Mutating a nanobody against an archaeal MoaD/ThiS family protein

Target, a MoaD/ThiS family protein from Archaea: MHIEVLCFGPLAEALGWRNRQVILPDAARIIDLVSQLGIEVWNTAGLAFAINGEMATSDSILTEGMEVALLPPLSGG

Starting nanobody, numbered sequentially along the chain: QVQLVESGGGLVQVGGSLRLSCVVSGSVGRILYYGWYRQAPGKRREMVADILFYGGTDYAGSVKGRFTISRDNAKKTSYLQMNNVKPEDTGVYYCRLLAGGSYWGQGTQVTVSS

A model of the two together, with the target as the first chain:
């Protein structure tokens, strides 16, 4: 399935892109997207997620054509 | 229905300043992101500045140090302060919102005159 991925801030700088279409297996979750992009370190640092502009979690199931925003933290709190 | 209304565009002299506003009307979910984009004649739309829900900001290299994005969550409004404008800043400026949906405004024209 095809997912539109949006990246912002330091994550976009680290990846070298701000938006990209990503192909994932059917029934993949956001955590599977994180793994495929190799950004697990960002997830442990407090990466937030949105699907079609709504807050989501790493366990959220993805479907064809969804827009996933990867929202990096700017501070540890 | 959610609507984004940009305002504050117009004619500005090189080296001048302009403040754009994006007001969100309608019932939205939690606001996660405001972005400002622009499109110059003959070019693709490009990101100018954005601000995430916890306050983090990012800027295109061509505007860094000259433009400042801010927001007022109580007013559901984002601002783009444009200082020391250059002819290359001419274009239509669009607001982008992520808040229970992904939304774009209609755009406001900024024209920098020499």
């Amino acid at each position: 399935m095809h997912i539109e991925v949006l990246c912002f801030g330091p994550l976009a700088e680290a990846l070298g892109w701000r938006n990209r279409q990503v192909i994932l297996p059917d029934a993949a979750r956001i955590i599977d997207l994180v793994s495929q992009l190799g950004i697990e370190v960002w997830n442990t640092a407090g990466l937030a997620f949105a699907i079609n502009g709504e807050m989501a979690t790493s366990d959220s199931i993805l479907t064809e054509g969804m827009e996933v925003a990867l929202l990096p933290p700017l501070s540890g709190g | 229905q959610v609507q984004l209304v940009e305002s504050g565009g117009g004619l500005v002299q090189v080296g001048g300043s302009l403040r754009l506003s994006c007001v969100v009307s309608g019932s939205v979910g939690r606001i996660l992101y405001y972005g400002w984009y622009r499109q110059a004649p003959g070019k693709r739309r490009e990101m100018v500045a954005d601000i995430l829900f916890y306050g983090g900001t990012d800027y295109a290299g061509s505007v860094k140090g000259r433009f400042t994005i801010s927001r007022d969550n109580a007013k559901k409004t984002s601002y783009l302060q444009m200082n020391n404008v250059k002819p290359e800043d001419t274009g239509v400026y669009y607001c982008r919102l992520l808040a229970g949906g992904s939304y774009w405004g209609q755009g406001t024209q900024v024209t920098v005159s020499s």

All structures and binding effects described here were predicted by computation, and none was measured in a laboratory.

1. The first step made the mutation L52F in the nanobody's CDR2, and the design ranked far better than the start. Leucine had rested against target F8 and P72; phenylalanine kept those contacts and also reached target L71. The larger ring probably covered this hydrophobic patch more fully. Although the salt bridge between binder D58 and target R18 was lost, the variant became the running best.

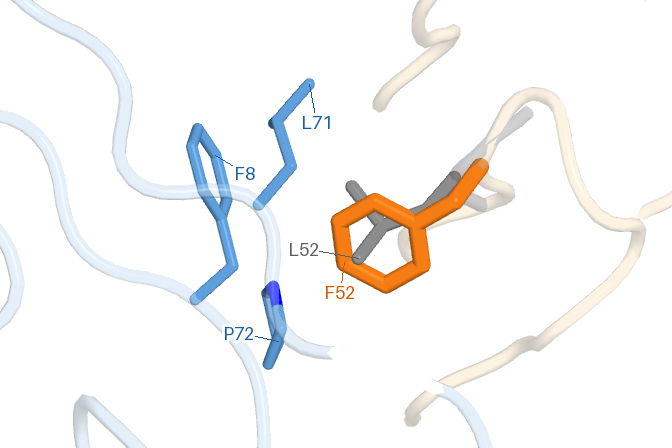
L52F beside target F8, L71 and P72, with the old side chain in gray, the new one in orange and target residues in blue. Here and below, any dashes link polar atoms that lie close in one sampled model; the discussion ignores those that don't recur across predictions.

2. Y33N, in CDR1, was disfavored by the calculation and was not kept. Tyrosine had packed against target F8, which the shorter, polar asparagine only grazed. Binder D50 gained contact with F8 but lost its salt bridge to target R18, while binder F53 and Y54 lost their packing against target L71 and P72, respectively. Position 33 appeared to need enough nonpolar surface to meet the target's aromatic ring.

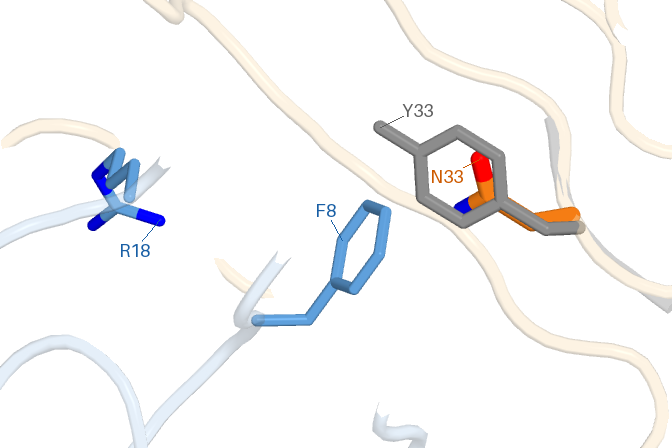
Y33N shown with target F8 and R18.

3. The CDR2 mutation Y54H was predicted to be advantageous. Tyrosine had hydrogen-bonded to the backbone of target P72 and lain against P72, P73 and L74. Histidine preserved the hydrogen bond and the packing with P73 and L74. Its smaller ring may have fitted this target loop more comfortably, but no added contact explained the gain. The running best now carried L52F and Y54H.

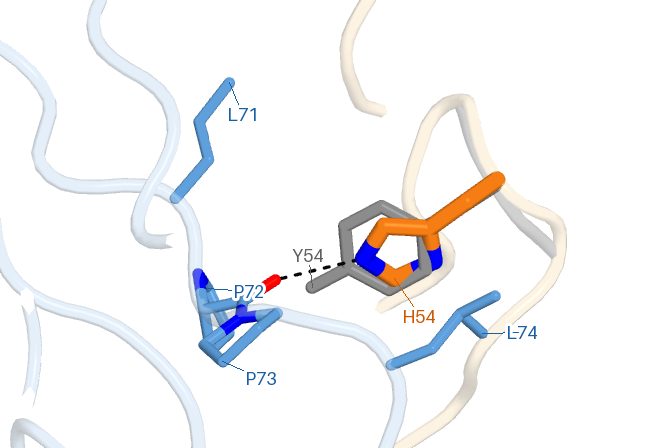
Y54H beside target L71, P72, P73 and L74.

4. At the same position, H54V ranked far worse, so histidine stayed. Valine, whose side chain cannot form hydrogen bonds, lost the bond to the backbone of target P72, left P73 and only brushed L74. A hydrogen bond from binder Y37 to target R18 also disappeared. Hydrophobicity alone seemed insufficient here, since even a loop of nonpolar residues presents polar backbone groups.

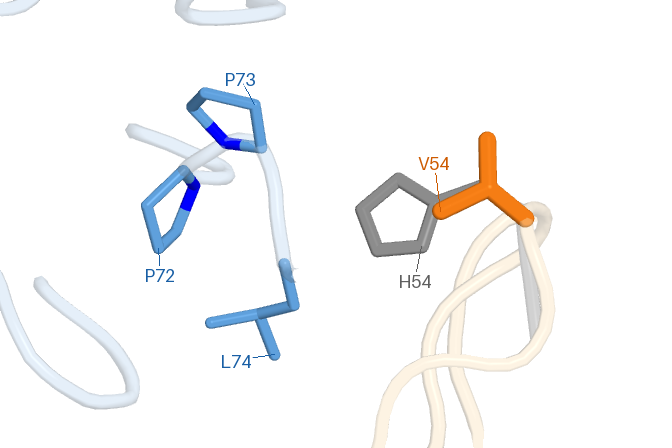
H54V with target P72, P73 and L74.

5. F53Y added a hydroxyl to a CDR2 ring, and the predicted effect was negative. Phenylalanine had contacted target A48, M55 and L71, whereas tyrosine retained only M55, perhaps because the hydroxyl was hard to accommodate among nonpolar side chains. Elsewhere, binder D58 lost contact with target G9. Binder R96 gained packing with target L6 and a salt bridge to target E67, yet the running best remained that of step 3.

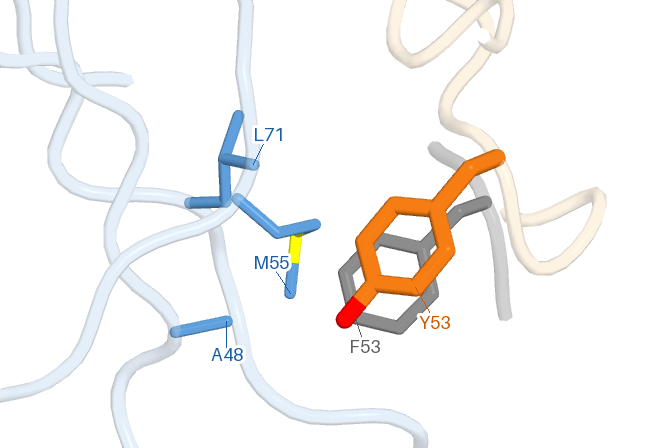
F53Y near target A48, M55 and L71.

6. With S102L in CDR3, the nanobody was predicted to bind more weakly, and the mutation was dropped. Serine had hydrogen-bonded to target E67; leucine exchanged that bond for packing against target L6. Target R18 also lost its hydrogen bond with binder Y37 and its salt bridge with binder D50. The new hydrophobic contact apparently did not repay the polar interactions given up.

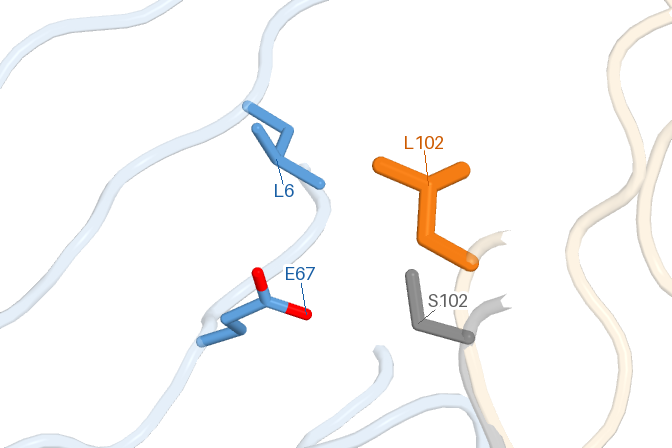
S102L alongside target L6 and E67.

7. F52D placed an acidic residue in CDR2 and was predicted to be severely damaging. Phenylalanine had covered target F8, L71 and P72, but the aspartate variant could not be positioned reliably on the target, leaving its contacts unknown. A likely cause was the cost of stripping water from a charged group against a nonpolar patch, added to the loss of the ring. The running best was unchanged.

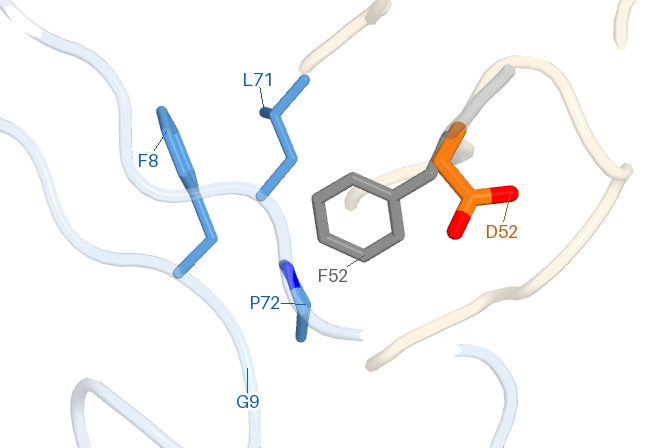
F52D laid onto the earlier design's pose, with target F8, G9, L71 and P72.

8. This step combined Y34W in CDR1 with F52L and G56A in CDR2, and the design ranked better. Neither tyrosine nor tryptophan at binder position 34 touched the target consistently, and both glycine and alanine at 56 only skimmed target L74. The restored L52 kept target F8 and P72 but gave up L71. Elsewhere, binder D58 regained its salt bridge to target R18, and binder R96 engaged target L6 and formed a salt bridge with E67. Lost were the hydrogen bond from binder Y37 to target R18, the packing of binder F53 against target M55, and the backbone hydrogen bond between binder G101 and target N52. No single mutation could be credited, so the result did not show that leucine was preferable to phenylalanine at 52. All three changes passed into the new running best, alongside H54.

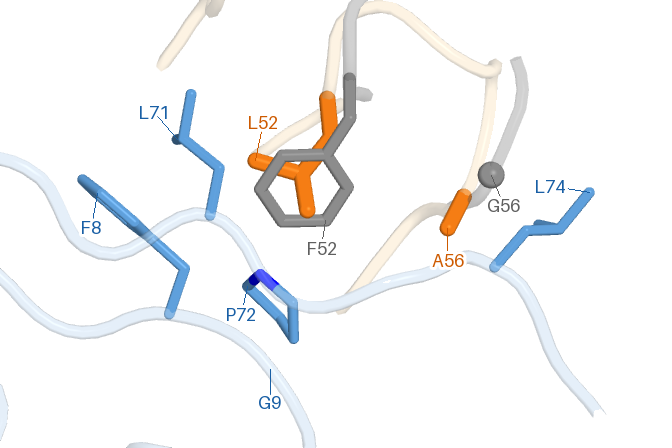
F52L and G56A with target F8, G9, L71, P72 and L74.

9. Y33V was predicted to be tolerated, ranking about level with the running best, which kept its tyrosine. Valine still packed against target F8. Binder D50 also came into contact with that ring, while binder R96 lost its packing with target L6. Set beside the asparagine of step 2, though in a different background, this suggested that nonpolar contact mattered more at position 33 than aromaticity.

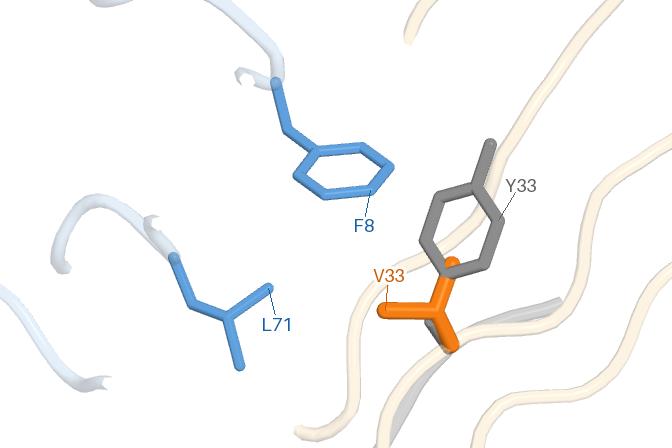
Y33V next to target F8 and L71.

10. H54N was strongly disfavored by the calculation and was set aside. In the running best, histidine hydrogen-bonded to the backbone of target P72 and L74 and lay against P73 and L74. Asparagine kept the bond to P72 and the packing with L74 but lost the rest, and binder D58 parted from target G9. Tyrosine and histidine had both covered target P73, whereas valine and asparagine had not, which pointed to a need for a ring as well as a hydrogen-bonding group.

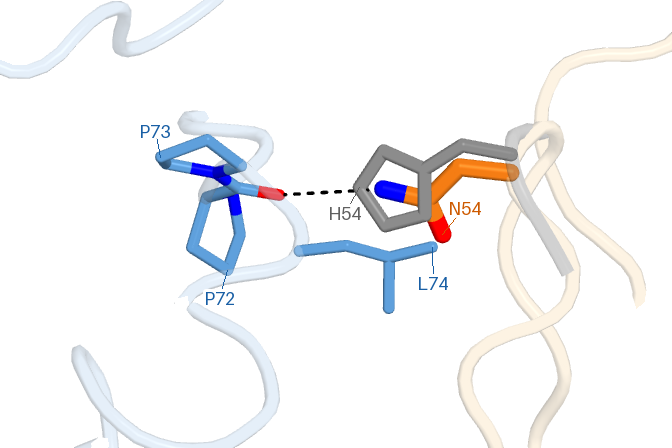
H54N beside target P72, P73 and L74.

11. For R96L, in CDR3, the predicted effect was strongly negative. Arginine had leaned on target L6 while forming a salt bridge with target E67. With leucine, no dependable model of the complex emerged. The shorter, neutral side chain could not have paired with glutamate, so lost charge and reach were plausible causes. R96 was retained.

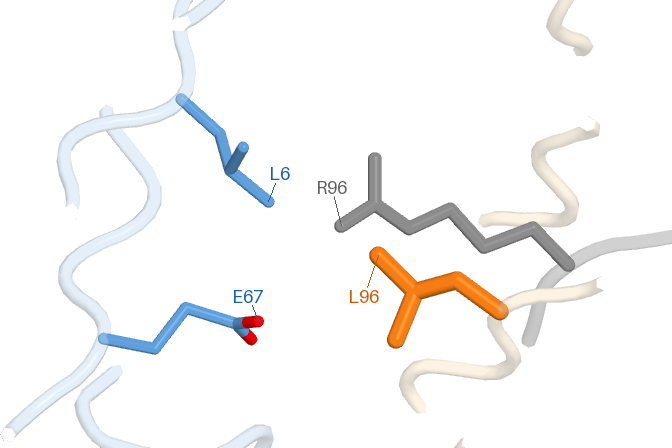
R96L shown with target L6 and E67.

12. S102M ranked far worse and was not carried forward. Methionine lay against target N52 and E67 in place of serine's hydrogen bond to E67. In addition, binder R96 lost contact with target L6, and binder D58 came close to the similarly charged target E13. As with leucine, packing seemed a poor substitute for a small hydroxyl group bonded to the carboxylate.

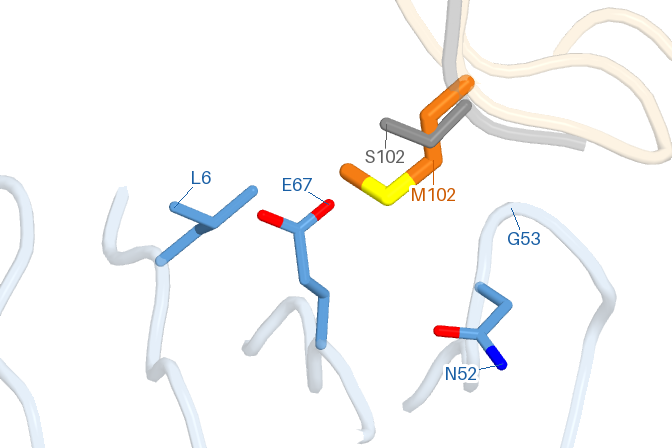
S102M with target L6, N52, G53 and E67.

13. The F53S variant was predicted to bind much more weakly. Phenylalanine had been seated against target A48 and L71, whereas serine made no lasting contact with the target. Together with the tyrosine result, this implied that the site suited a side chain that was both large and nonpolar. The running best kept F53.

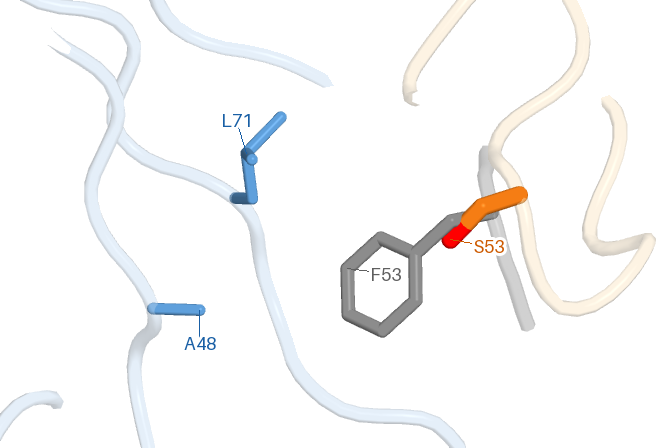
F53S near target A48 and L71.

14. Three CDR3 mutations, L98M, G100L and G101R, were together predicted to be highly damaging, and none was adopted. Binder L98 had packed against target G53, binder G100 had shared a backbone hydrogen bond with it, and binder G101 had lightly touched target N52 and G53. The variant's placement on the target was too uncertain to assign contacts. Replacing the glycines may have crowded this close approach or altered the loop's shape, but the individual effects could not be separated.

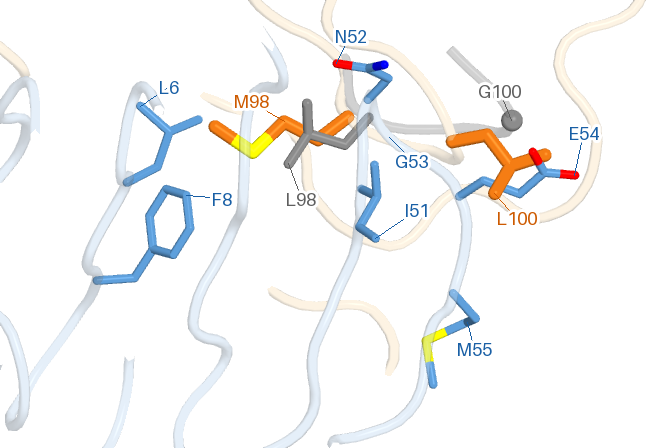
L98M and G100L laid onto the earlier design's pose, with target residues including N52, G53 and E54.

15. G101Y, made alone, was heavily disfavored by the calculation, and glycine remained. Both residues made only glancing contact with target N52 and G53, so the contacts did not explain the result. One possibility was that CDR3 relied on backbone angles that glycine adopts more easily than other residues.

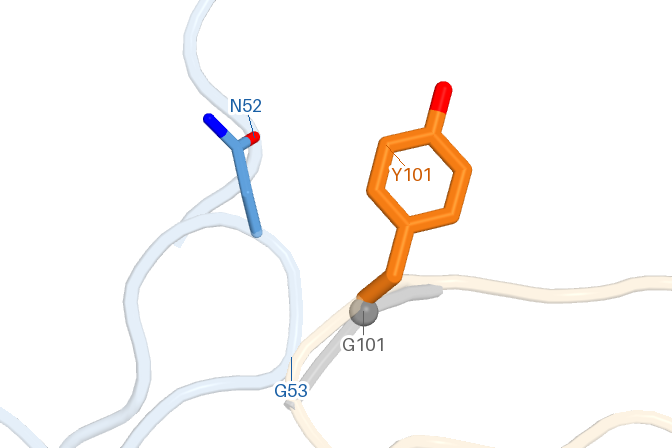
G101Y beside target N52 and G53.

16. The combination of F53I and H54R in CDR2 with G100K in CDR3 ranked far worse and was discarded. Before the change, binder F53 had met target A48 and L71, binder H54 had engaged the target loop from P72 to L74, and binder G100 had bonded to the backbone of target G53. Afterward, no trustworthy binding arrangement was found. Removing both rings and adding long, positively charged side chains could have disturbed any of these sites, so no single mutation could be blamed.

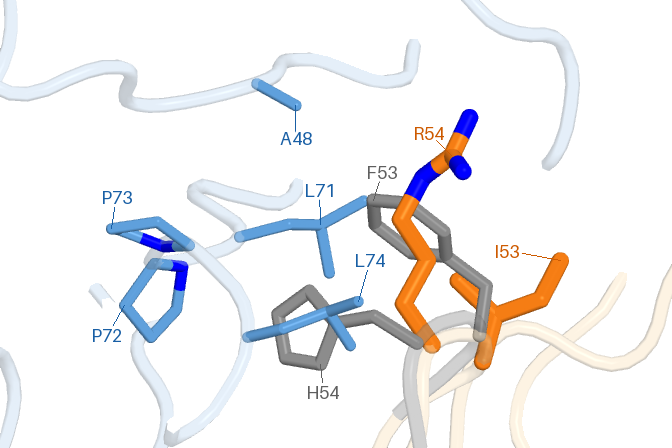
H54R and F53I with target A48, L71, P72, P73 and L74.

17. S102K had a negative predicted effect and left the running best in place. Lysine replaced serine's hydrogen bond to target E67 with a salt bridge, and it packed against target N52 and E67. Complementary charge was therefore no guarantee of improvement. Desolvating and ordering the long side chain may have cost more than the pairing returned. Leucine, methionine and lysine had all ranked below serine, consistent with a preference for a small polar residue.

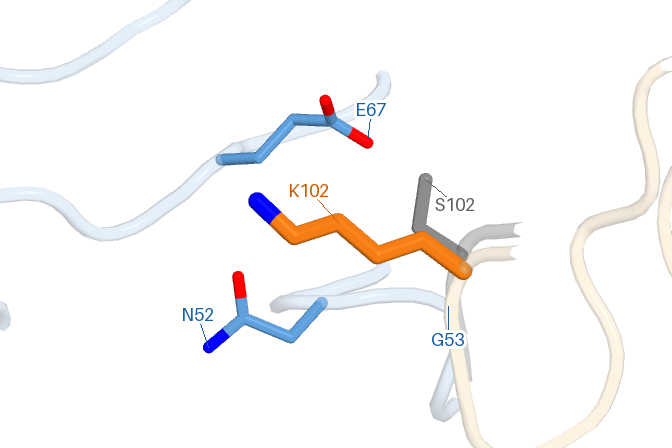
S102K alongside target N52, G53 and E67.

The best design overall came from step 8. It differed from the start by Y34W, Y54H and G56A, with position 52 back at leucine. It ranked far better than the starting nanobody, and its interface was predicted with confidence.

Final sequence: QVQLVESGGGLVQVGGSLRLSCVVSGSVGRILYWGWYRQAPGKRREMVADILFHGATDYAGSVKGRFTISRDNAKKTSYLQMNNVKPEDTGVYYCRLLAGGSYWGQGTQVTVSS

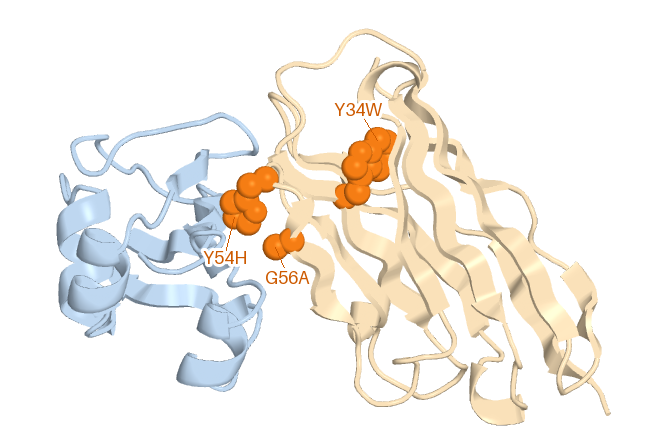
The whole final complex, with the target in pale blue, the binder in pale orange and the side chains that differ from the start as orange spheres.

Against this target, the predictions favored nonpolar coverage of the surface formed by its F8, A48, M55, L71 and P72. Binder L32, which was never varied, covered target M55 and L71, and either tyrosine or valine at binder position 33 served against target F8. Binder position 52 called for a hydrophobic residue: phenylalanine was strongly favored in the direct comparison, although the best design carried leucine. Phenylalanine was preferred at binder position 53. At 54, histidine did best, offering a ring to pack against target P73 and L74 while hydrogen-bonding to that loop's backbone. Binder W34 and A56 were supported only as part of a combination.

Around this patch, the favored design paired binder D58 with target R18, and binder R96 and the small, polar S102 with target E67. Its CDR3 approached target G53 through L98 and the backbone of G100, with glycine also preferred at 101. The predictions argued against small polar or charged replacements at binder positions 33, 52 and 53, an added hydroxyl at 53, loss of the ring at 54, a leucine in place of the charged R96, and bulky side chains at 101 or 102.